Changes to a Minibinder Against a Bacterial WD40 Repeat Domain-Containing Protein

The target is a WD40 repeat domain-containing protein from bacteria: MGIYGVLSANFSPNGQTIVSTSHDNTLKLWNLNGQCLHTFTGHSIGVLSANFSPDGQTIISASHDNTLKLWNLNGQCLHTFTGHSNLVQSANFSPDGQTIIST

The starting binder is a minibinder of 74 residues: SPGSEQAKALFRALAESPGGEEALARALLNYLRRQGDRLSPEDRQALEEFYEALEKGEDFRPYLERFLRIAFSQ

Modelled complex:
Amino acid sequence: MGIYGVLSANFSPNGQTIVSTSHDNTLKLWNLNGQCLHTFTGHSIGVLSANFSPDGQTIISASHDNTLKLWNLNGQCLHTFTGHSNLVQSANFSPDGQTIIST
Amino acid sequence: SPGSEQAKALFRALAESPGGEEALARALLNYLRRQGDRLSPEDRQALEEFYEALEKGEDFRPYLERFLRIAFSQ
Repeated sequence: MGIYGVLSANFSPNGQTIVSTSHDNTLKLWNLNGQCLHTFTGHSIGVLSANFSPDGQTIISASHDNTLKLWNLNGQCLHTFTGHSNLVQSANFSPDGQTIIST
Repeated sequence: SPGSEQAKALFRALAESPGGEEALARALLNYLRRQGDRLSPEDRQALEEFYEALEKGEDFRPYLERFLRIAFSQ
């Protein structure tokens, strides 16, 4: 369980939570007291990055499985984006939250 | 202080995992850069030094500790 490394982390816009990603194919949402509020499962290979939307209500993740996934904070996968190259390393929202930028 | 206790708890949860300390440092840097002029001039300069330490592979631990306290005291 704790043998897989953390690949990235990002604070929510209001600074009260953190999303982390891992080689164990999950994301985790944490509060500032170090408690894991949710574990997000669904990616089939390690998750490289995750970022909050500007309003803090959703998370976009990028994985070695060549997909992006959009999640709500309750752990539900709202959408899976496919068709990217095999080098999708990160994803983020545009400042207005209307688009997703992947690299 | 509450900010110090939160910093310690979060550090234990994330930074003790392989890769977690650098991931937390980069997350904190990104977050604080978005805060702009809410930081003092001294803290903005230190934030630039934090960024440079991360990019050069230098010891960033003192900056991580400093800025966790700042982030959690707000």

Every structure and every effect described here was computed, with the effects judged from how a structure prediction model rated the interface, and nothing was measured in a laboratory.

Mutant 1 carried two changes, leucine 10 to proline and leucine 28 to lysine. It was predicted to weaken binding greatly, so the starting design remained the incumbent. In the incumbent, the binder's Leu10, in helix 1, packed on target Ile18, and its Leu28, in helix 2, packed on target Phe11. The model could not place the mutant reliably, so its contacts are unknown. Proline tends to disrupt helices, which may have contributed, but the two changes cannot be separated.

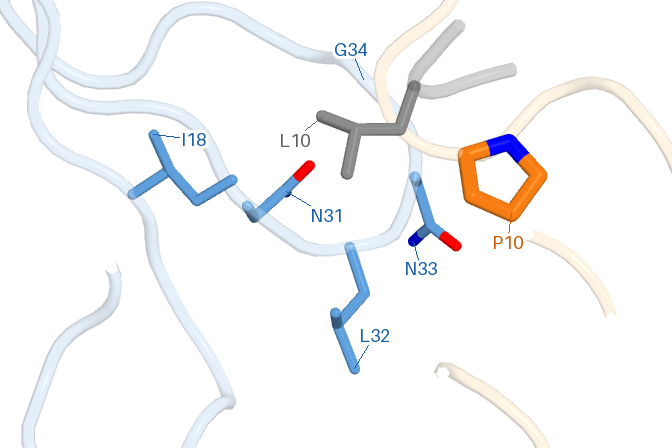
Leucine 10 to proline, with the old side chain in gray, the new one in orange and target residues, including Ile18, Leu32 and Asn33, in blue. Each close-up shows one of several predicted models, with close polar atoms joined by dashes; the text follows the consensus of the predictions, so the two can differ.

Mutant 2 combined glycine 19 to isoleucine with alanine 27 to lysine. Binding was predicted to be far weaker, and the incumbent stayed. Gly19 sat in the loop after helix 1 and only grazed target Val6. Ala27, in helix 2, lay against target Ala9, Asn10 and Phe11. No trustworthy placement emerged for the mutant. Lysine is charged and much larger than alanine, so it probably suited that nonpolar contact with Phe11 poorly, though isoleucine 19 may share the blame.

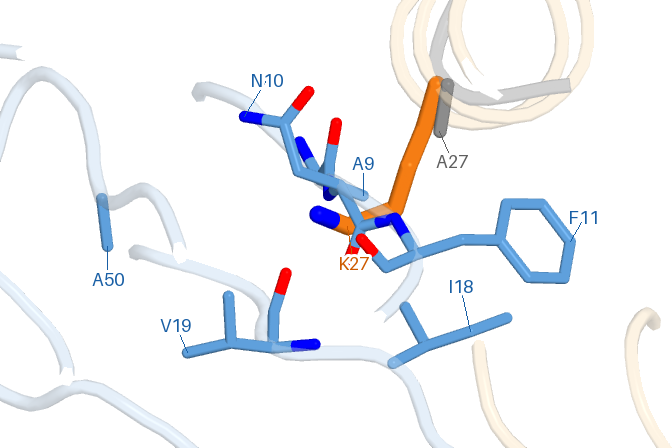
Alanine 27 to lysine, laid onto the earlier design's pose, near target Ala9, Asn10, Phe11 and Ile18.

Mutant 3 paired glutamine 6 to glycine with alanine 23 to tyrosine. The pair was predicted to weaken binding by a large margin and was not carried forward. Gln6, in helix 1, had packed on target Leu32, while Ala23, in helix 2, had packed on target Ser8. The mutant's position on the target was too uncertain to read. Tyrosine may have been too bulky for the place alanine held beside Ser8, but the loss of the glutamine side chain is an equally open explanation.

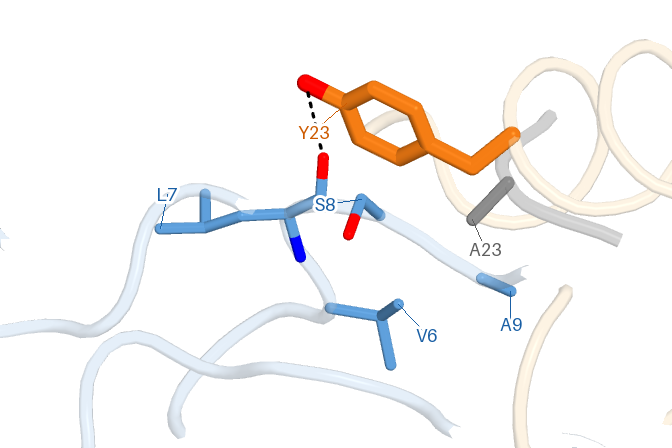
Alanine 23 to tyrosine, near target Val6, Leu7, Ser8 and Ala9.

Mutant 4 changed alanine 27 to valine and tyrosine 31 to valine. It, too, was predicted to weaken binding greatly, leaving the incumbent in place. Both binder residues lie in helix 2: Ala27 touched target Ala9, Asn10 and Phe11, and Tyr31 packed on target Phe11 and Gly15. The model offered no dependable arrangement for the mutant. Valine lacks tyrosine's aromatic ring, which may have cost packing against Phe11, but the change at 27 could also matter.

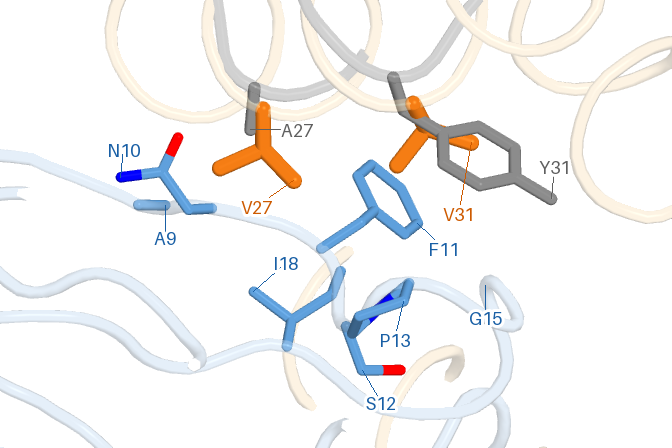
Alanine 27 to valine and tyrosine 31 to valine, laid onto the earlier design's pose, near target Ala9, Asn10, Phe11 and Gly15.

Mutant 5 had a single change, alanine 23 to asparagine. Binding was predicted to weaken greatly, and here the effect belongs to one residue. The incumbent was kept. Its Ala23 made a small nonpolar contact with target Ser8, whereas the mutant could not be placed with confidence. Asparagine is larger and more polar than alanine, and this spot in helix 2 probably has little room for extra bulk.

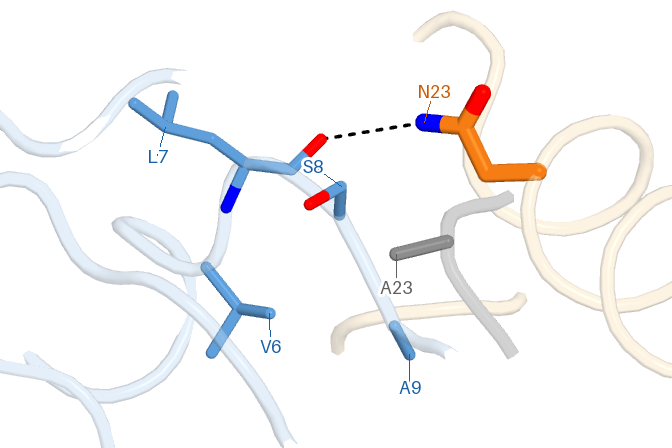
Alanine 23 to asparagine, near target Val6, Leu7, Ser8 and Ala9.

Mutant 6 joined leucine 10 to methionine with asparagine 30 to phenylalanine. The prediction was again a large weakening, and the incumbent did not change. Leu10 had packed on target Ile18, and Asn30, in helix 2, had made only a marginal contact with target Asn10. The mutant's pose was unreliable. Methionine is still hydrophobic, so lost greasiness at position 10 does not readily explain the result, and the contacts do not show which change did the harm.

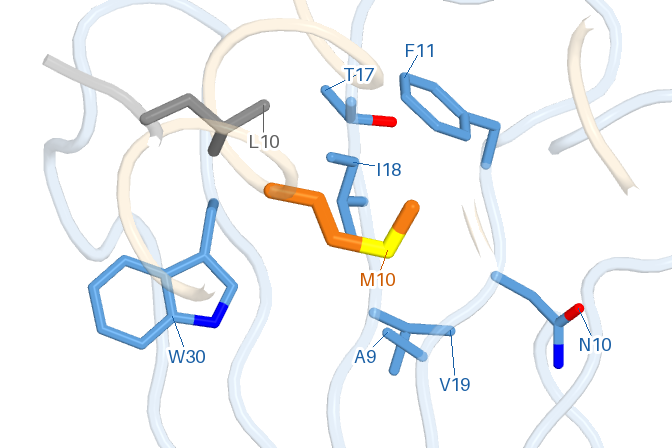
Leucine 10 to methionine, laid onto the earlier design's pose, near target Phe11, Ile18 and Trp30.

Mutant 7 brought together glutamate 16 to alanine and glutamate 49 to arginine. This pair was predicted to strengthen binding, and the mutant became the incumbent. Neither position, one in helix 1 and the other in helix 3, had a steady contact with the target before or after. Elsewhere, the binder's Leu10 and Leu14 lost their packing on target Ile18, which would not by itself suggest an improvement. The contacts therefore leave the gain unexplained, and neither change can be credited alone.

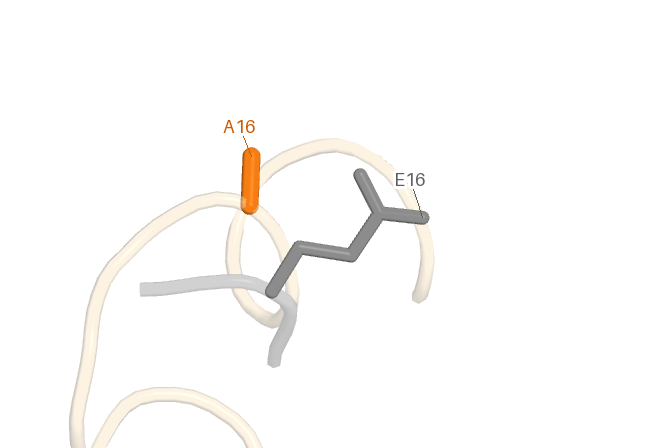
Glutamate 16 to alanine, with no target residue close enough to be drawn.

Mutant 8 made one change to this new incumbent, leucine 10 to asparagine. It was predicted to weaken binding greatly and was set aside. In the incumbent, Leu10 now packed on target Phe11; with asparagine, no confident placement was found. The likely reason is polarity, since asparagine is a poor substitute for leucine against an aromatic, nonpolar side chain.

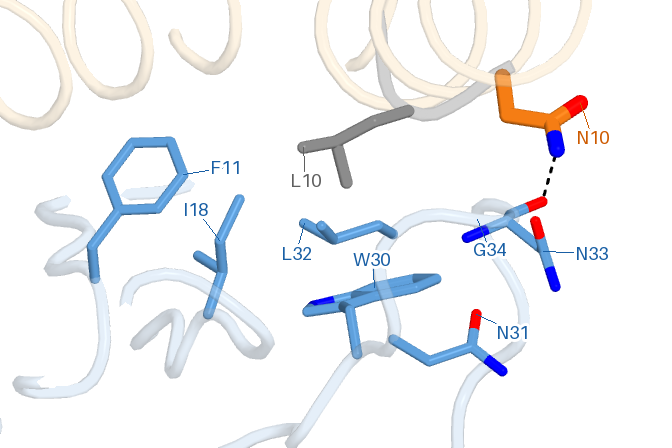
Leucine 10 to asparagine, near target Phe11, Ile18, Trp30 and Leu32.

Mutant 9 combined leucine 24 to valine with asparagine 30 to threonine. Binding was predicted to fall sharply, so the incumbent held its place. Leu24, in helix 2, had packed on target Phe11, but Val24 held no steady contact. Asn30 had grazed target Asn10, and Thr30 did not hold even that. Leu10 and Leu14 regained packing on target Ile18, evidently without making up the difference. Valine is shorter than leucine and may not have filled the space beside Phe11, although the change at 30 clouds the point.

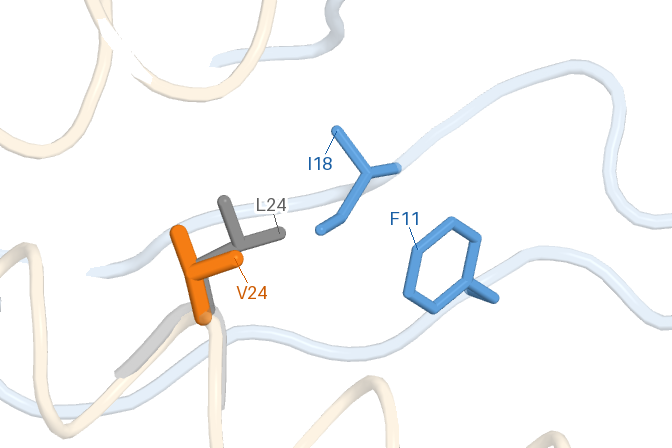
Leucine 24 to valine, near target Phe11 and Ile18.

Mutant 10 contained leucine 29 to valine, in helix 2, and leucine 54 to isoleucine, in helix 3. Together they were predicted to strengthen binding, and this mutant became the incumbent. Neither residue touched the target steadily in either version. Both changes exchanged one hydrophobic side chain for another, and no shift in contacts accounts for the gain. The credit stays with the pair.

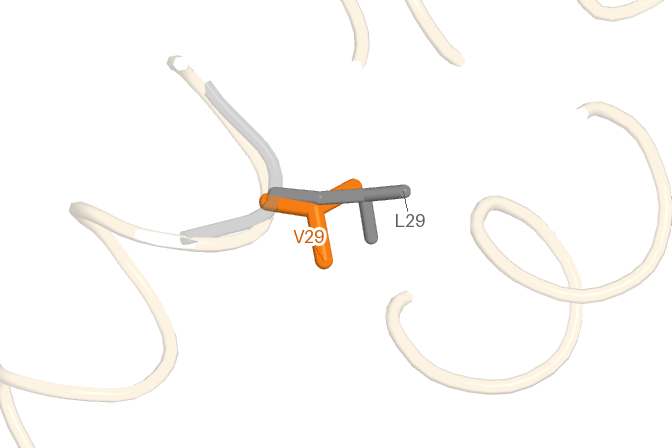
Leucine 29 to valine, with no target residue close enough to be drawn.

Mutant 11 changed alanine 9 to lysine and glycine 20 to asparagine. The predicted result was much weaker binding, and the incumbent was retained. Ala9, in helix 1, had packed on target Asn33; Gly20, at the start of helix 2, had lightly touched target Val6. No reliable pose was available for comparison. Both new side chains are considerably larger than the ones they replaced, so crowding is a plausible cause at either site.

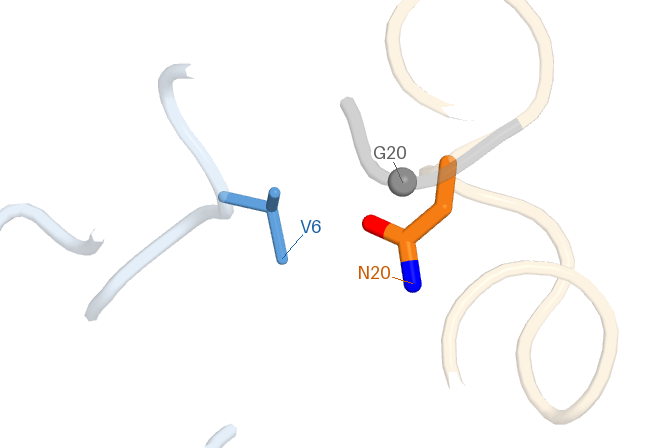
Glycine 20 to asparagine, laid onto the earlier design's pose, near target Val6.

Mutant 12 tested alanine 23 to threonine alone. Binding was predicted to be far weaker, and the incumbent continued unchanged. Thr23 kept the contact with target Ser8 and added one with target Ala9, while the binder's Leu10 gained packing on target Leu32. Against that, the binder's Ala13 lost target Trp30 and Gly34, and its Pro18 lost target Gly5. The extra size of threonine may have shifted the binder slightly, trading a local gain for losses elsewhere.

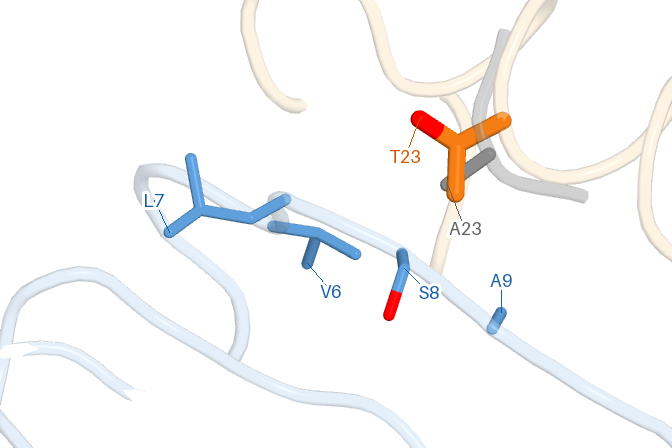
Alanine 23 to threonine, near target Val6, Leu7, Ser8 and Ala9.

Mutant 13 paired glycine 20 to lysine with leucine 24 to glutamate. It was predicted to weaken binding greatly and went no further. Gly20 had made a faint contact with target Val6, and Leu24 had packed on target Phe11. The mutant could not be positioned confidently. Placing a negative charge where leucine had met Phe11 probably hurt, but lysine 20 may have added to the damage.

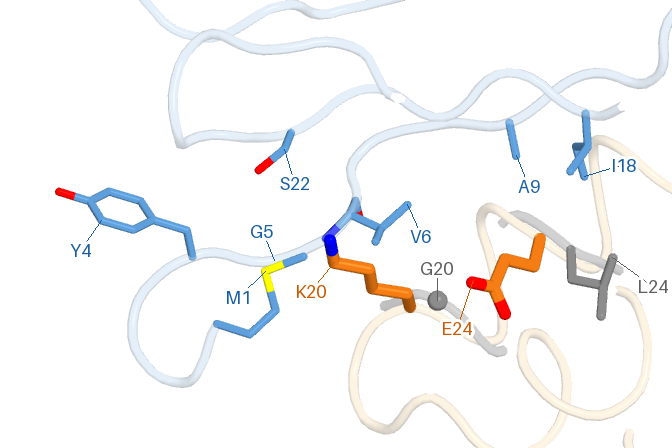
Leucine 24 to glutamate and glycine 20 to lysine, laid onto the earlier design's pose, near target Met1, Gly5, Val6 and Ala9.

Mutant 14 combined alanine 9 to methionine with tyrosine 31 to proline. Another large weakening was predicted, so the incumbent survived. Met9 still packed on target Asn33, but Pro31 lost Tyr31's contacts with target Phe11 and Gly15. The binder's Ala27 also lost target Asn10, and its Phe72, in helix 4, lost target Phe11; Leu10 gained target Leu32. The missing aromatic side chain at 31 is a likely contributor, though methionine 9 cannot be cleared.

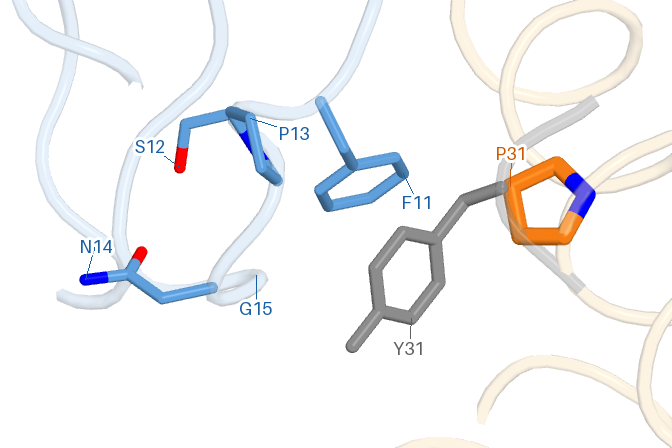
Tyrosine 31 to proline, near target Phe11, Ser12, Pro13, Asn14 and Gly15.

Mutant 15 changed alanine 13 and leucine 14, neighbors in helix 1, both to phenylalanine. Binding was predicted to stay about the same, and the incumbent was kept. Phe13 retained Ala13's contacts with target Trp30 and Gly34 and added target Met1. Phe14 moved from Trp30 to target Ile18. Leu10 gained target Leu32, and Ala23 gained target Val6. These larger aromatic side chains were evidently accommodated, yet the added contacts brought no clear predicted benefit.

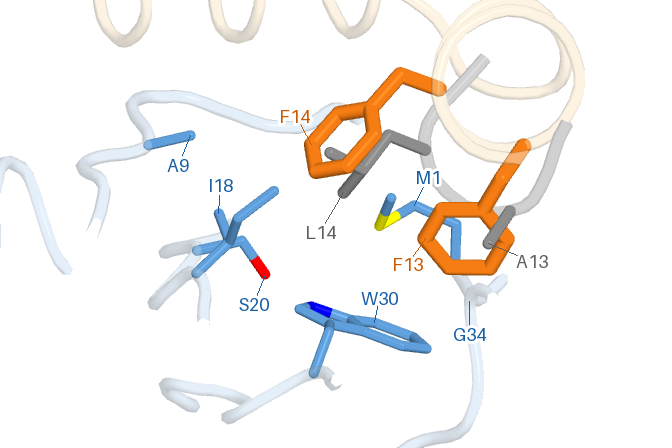
Leucine 14 to phenylalanine and alanine 13 to phenylalanine, near target Met1, Ile18, Trp30 and Gly34.

Mutant 16 carried proline 18 to serine and alanine 27 to methionine. The pair was predicted to weaken binding greatly, and the incumbent remained. Pro18, in the loop after helix 1, had packed on target Gly5 and formed a backbone-to-backbone hydrogen bond with target Val6. Ala27 had packed on target Ala9, Asn10 and Phe11. The model settled on no credible pose. Methionine may have been too large for alanine's place, but the change at 18 might equally be responsible.

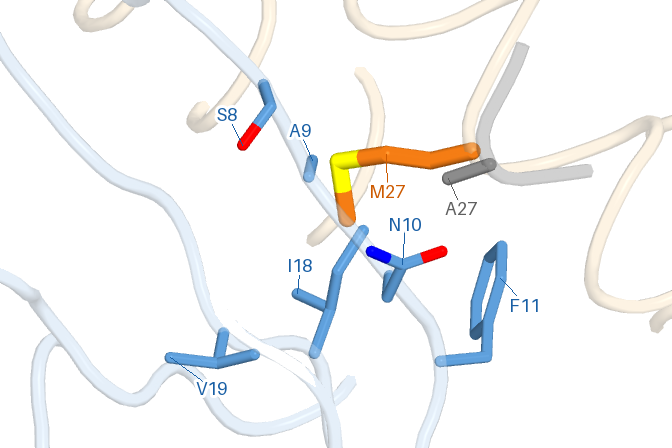
Alanine 27 to methionine, laid onto the earlier design's pose, near target Ser8, Ala9, Asn10 and Phe11.

Mutant 17 consisted of alanine 13 to threonine alone. It was predicted to strengthen binding and became the incumbent. Thr13 kept the packing on target Trp30 but lost target Gly34. Meanwhile, the binder's Gln6 gained both packing and a hydrogen bond with target Asn33, and Leu10 gained packing on target Ile18. Threonine is only modestly larger than alanine and keeps a methyl group that can pack on Trp30; the gains at Gln6 and Leu10 may account for the rest.

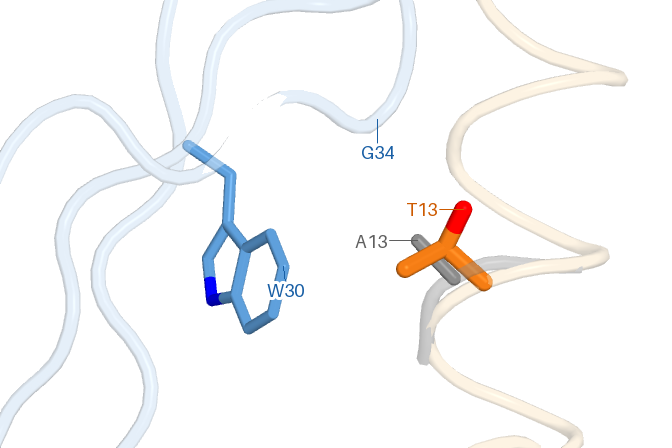
Alanine 13 to threonine, near target Trp30 and Gly34.

Mutant 18 paired serine 17 to glutamate with lysine 56 to arginine. Predicted binding was essentially unchanged, so the incumbent was not replaced. Ser17, in the loop after helix 1, had brushed target Val6; Glu17 packed on both Val6 and target Met1. Position 56, in helix 3, had no steady target contact with either side chain. The longer glutamate reached more of the target, but mostly nonpolar neighbors offer a charged side chain no obvious partner.

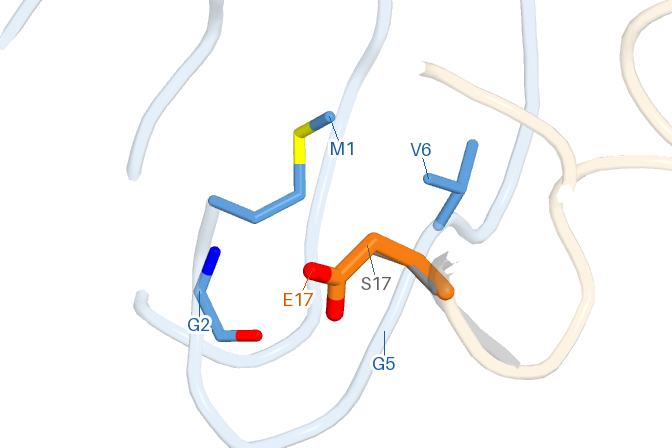
Serine 17 to glutamate, near target Met1, Gly2, Gly5 and Val6.

The best design overall was therefore mutant 17, predicted to bind far more strongly than the start. It carried alanine 13 to threonine, glutamate 16 to alanine, leucine 29 to valine, glutamate 49 to arginine and leucine 54 to isoleucine: SPGSEQAKALFRTLAASPGGEEALARALVNYLRRQGDRLSPEDRQALERFYEAIEKGEDFRPYLERFLRIAFSQ

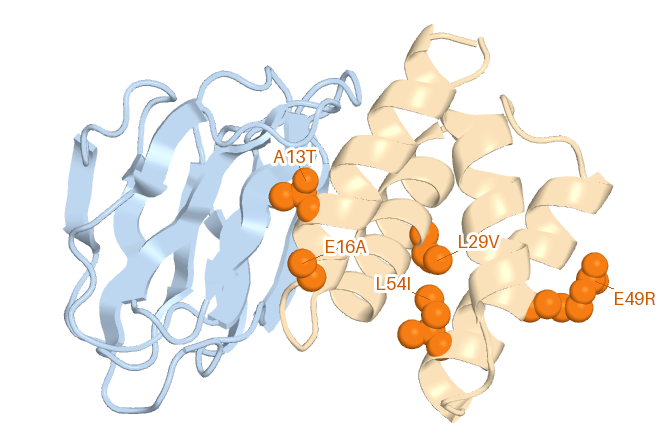
The whole final complex, with the target in pale blue, the binder in pale orange and the side chains that differ from the start as orange spheres.

What the predictions favor for this target is a mostly nonpolar binding face built from the binder's first two helices. In the final model, Leu10 met target Phe11, Ile18, Trp30 and Leu32, while Leu24, Leu28 and Tyr31 gathered around Phe11. Leucine is favored at 10: asparagine alone was predicted to be far worse, and proline and methionine also fared badly, though each came with another change. Leucine at 24 and 28 and tyrosine at 31 look worth keeping, with less certainty, because their replacements were tested only in pairs.

Small side chains are favored where helix 2 lies close to the target. The clearest case is Ala23, where asparagine and threonine each did great predicted harm alone. Ala27 and Gly20 appear similar, since every larger replacement was in a mutant predicted to be far weaker, but always alongside a second change. Ala9 and Pro18 also merit caution on the same incomplete evidence.

Position 13 was more accommodating. Threonine was predicted to help there by itself, and phenylalanine was tolerated alongside phenylalanine 14. Gln6 is worth keeping for its modelled contacts with target Leu32 and Asn33, though its one replacement was never tested alone.

The predictions advise against putting charge or extra bulk into the tight contacts around Phe11 and Ser8, and against judging a change only by the contacts it adds: threonine 23 gained one and was still predicted to be much worse. Positions away from the target deserve attention too, since two pairs of changes there were predicted to help for reasons the contacts do not reveal.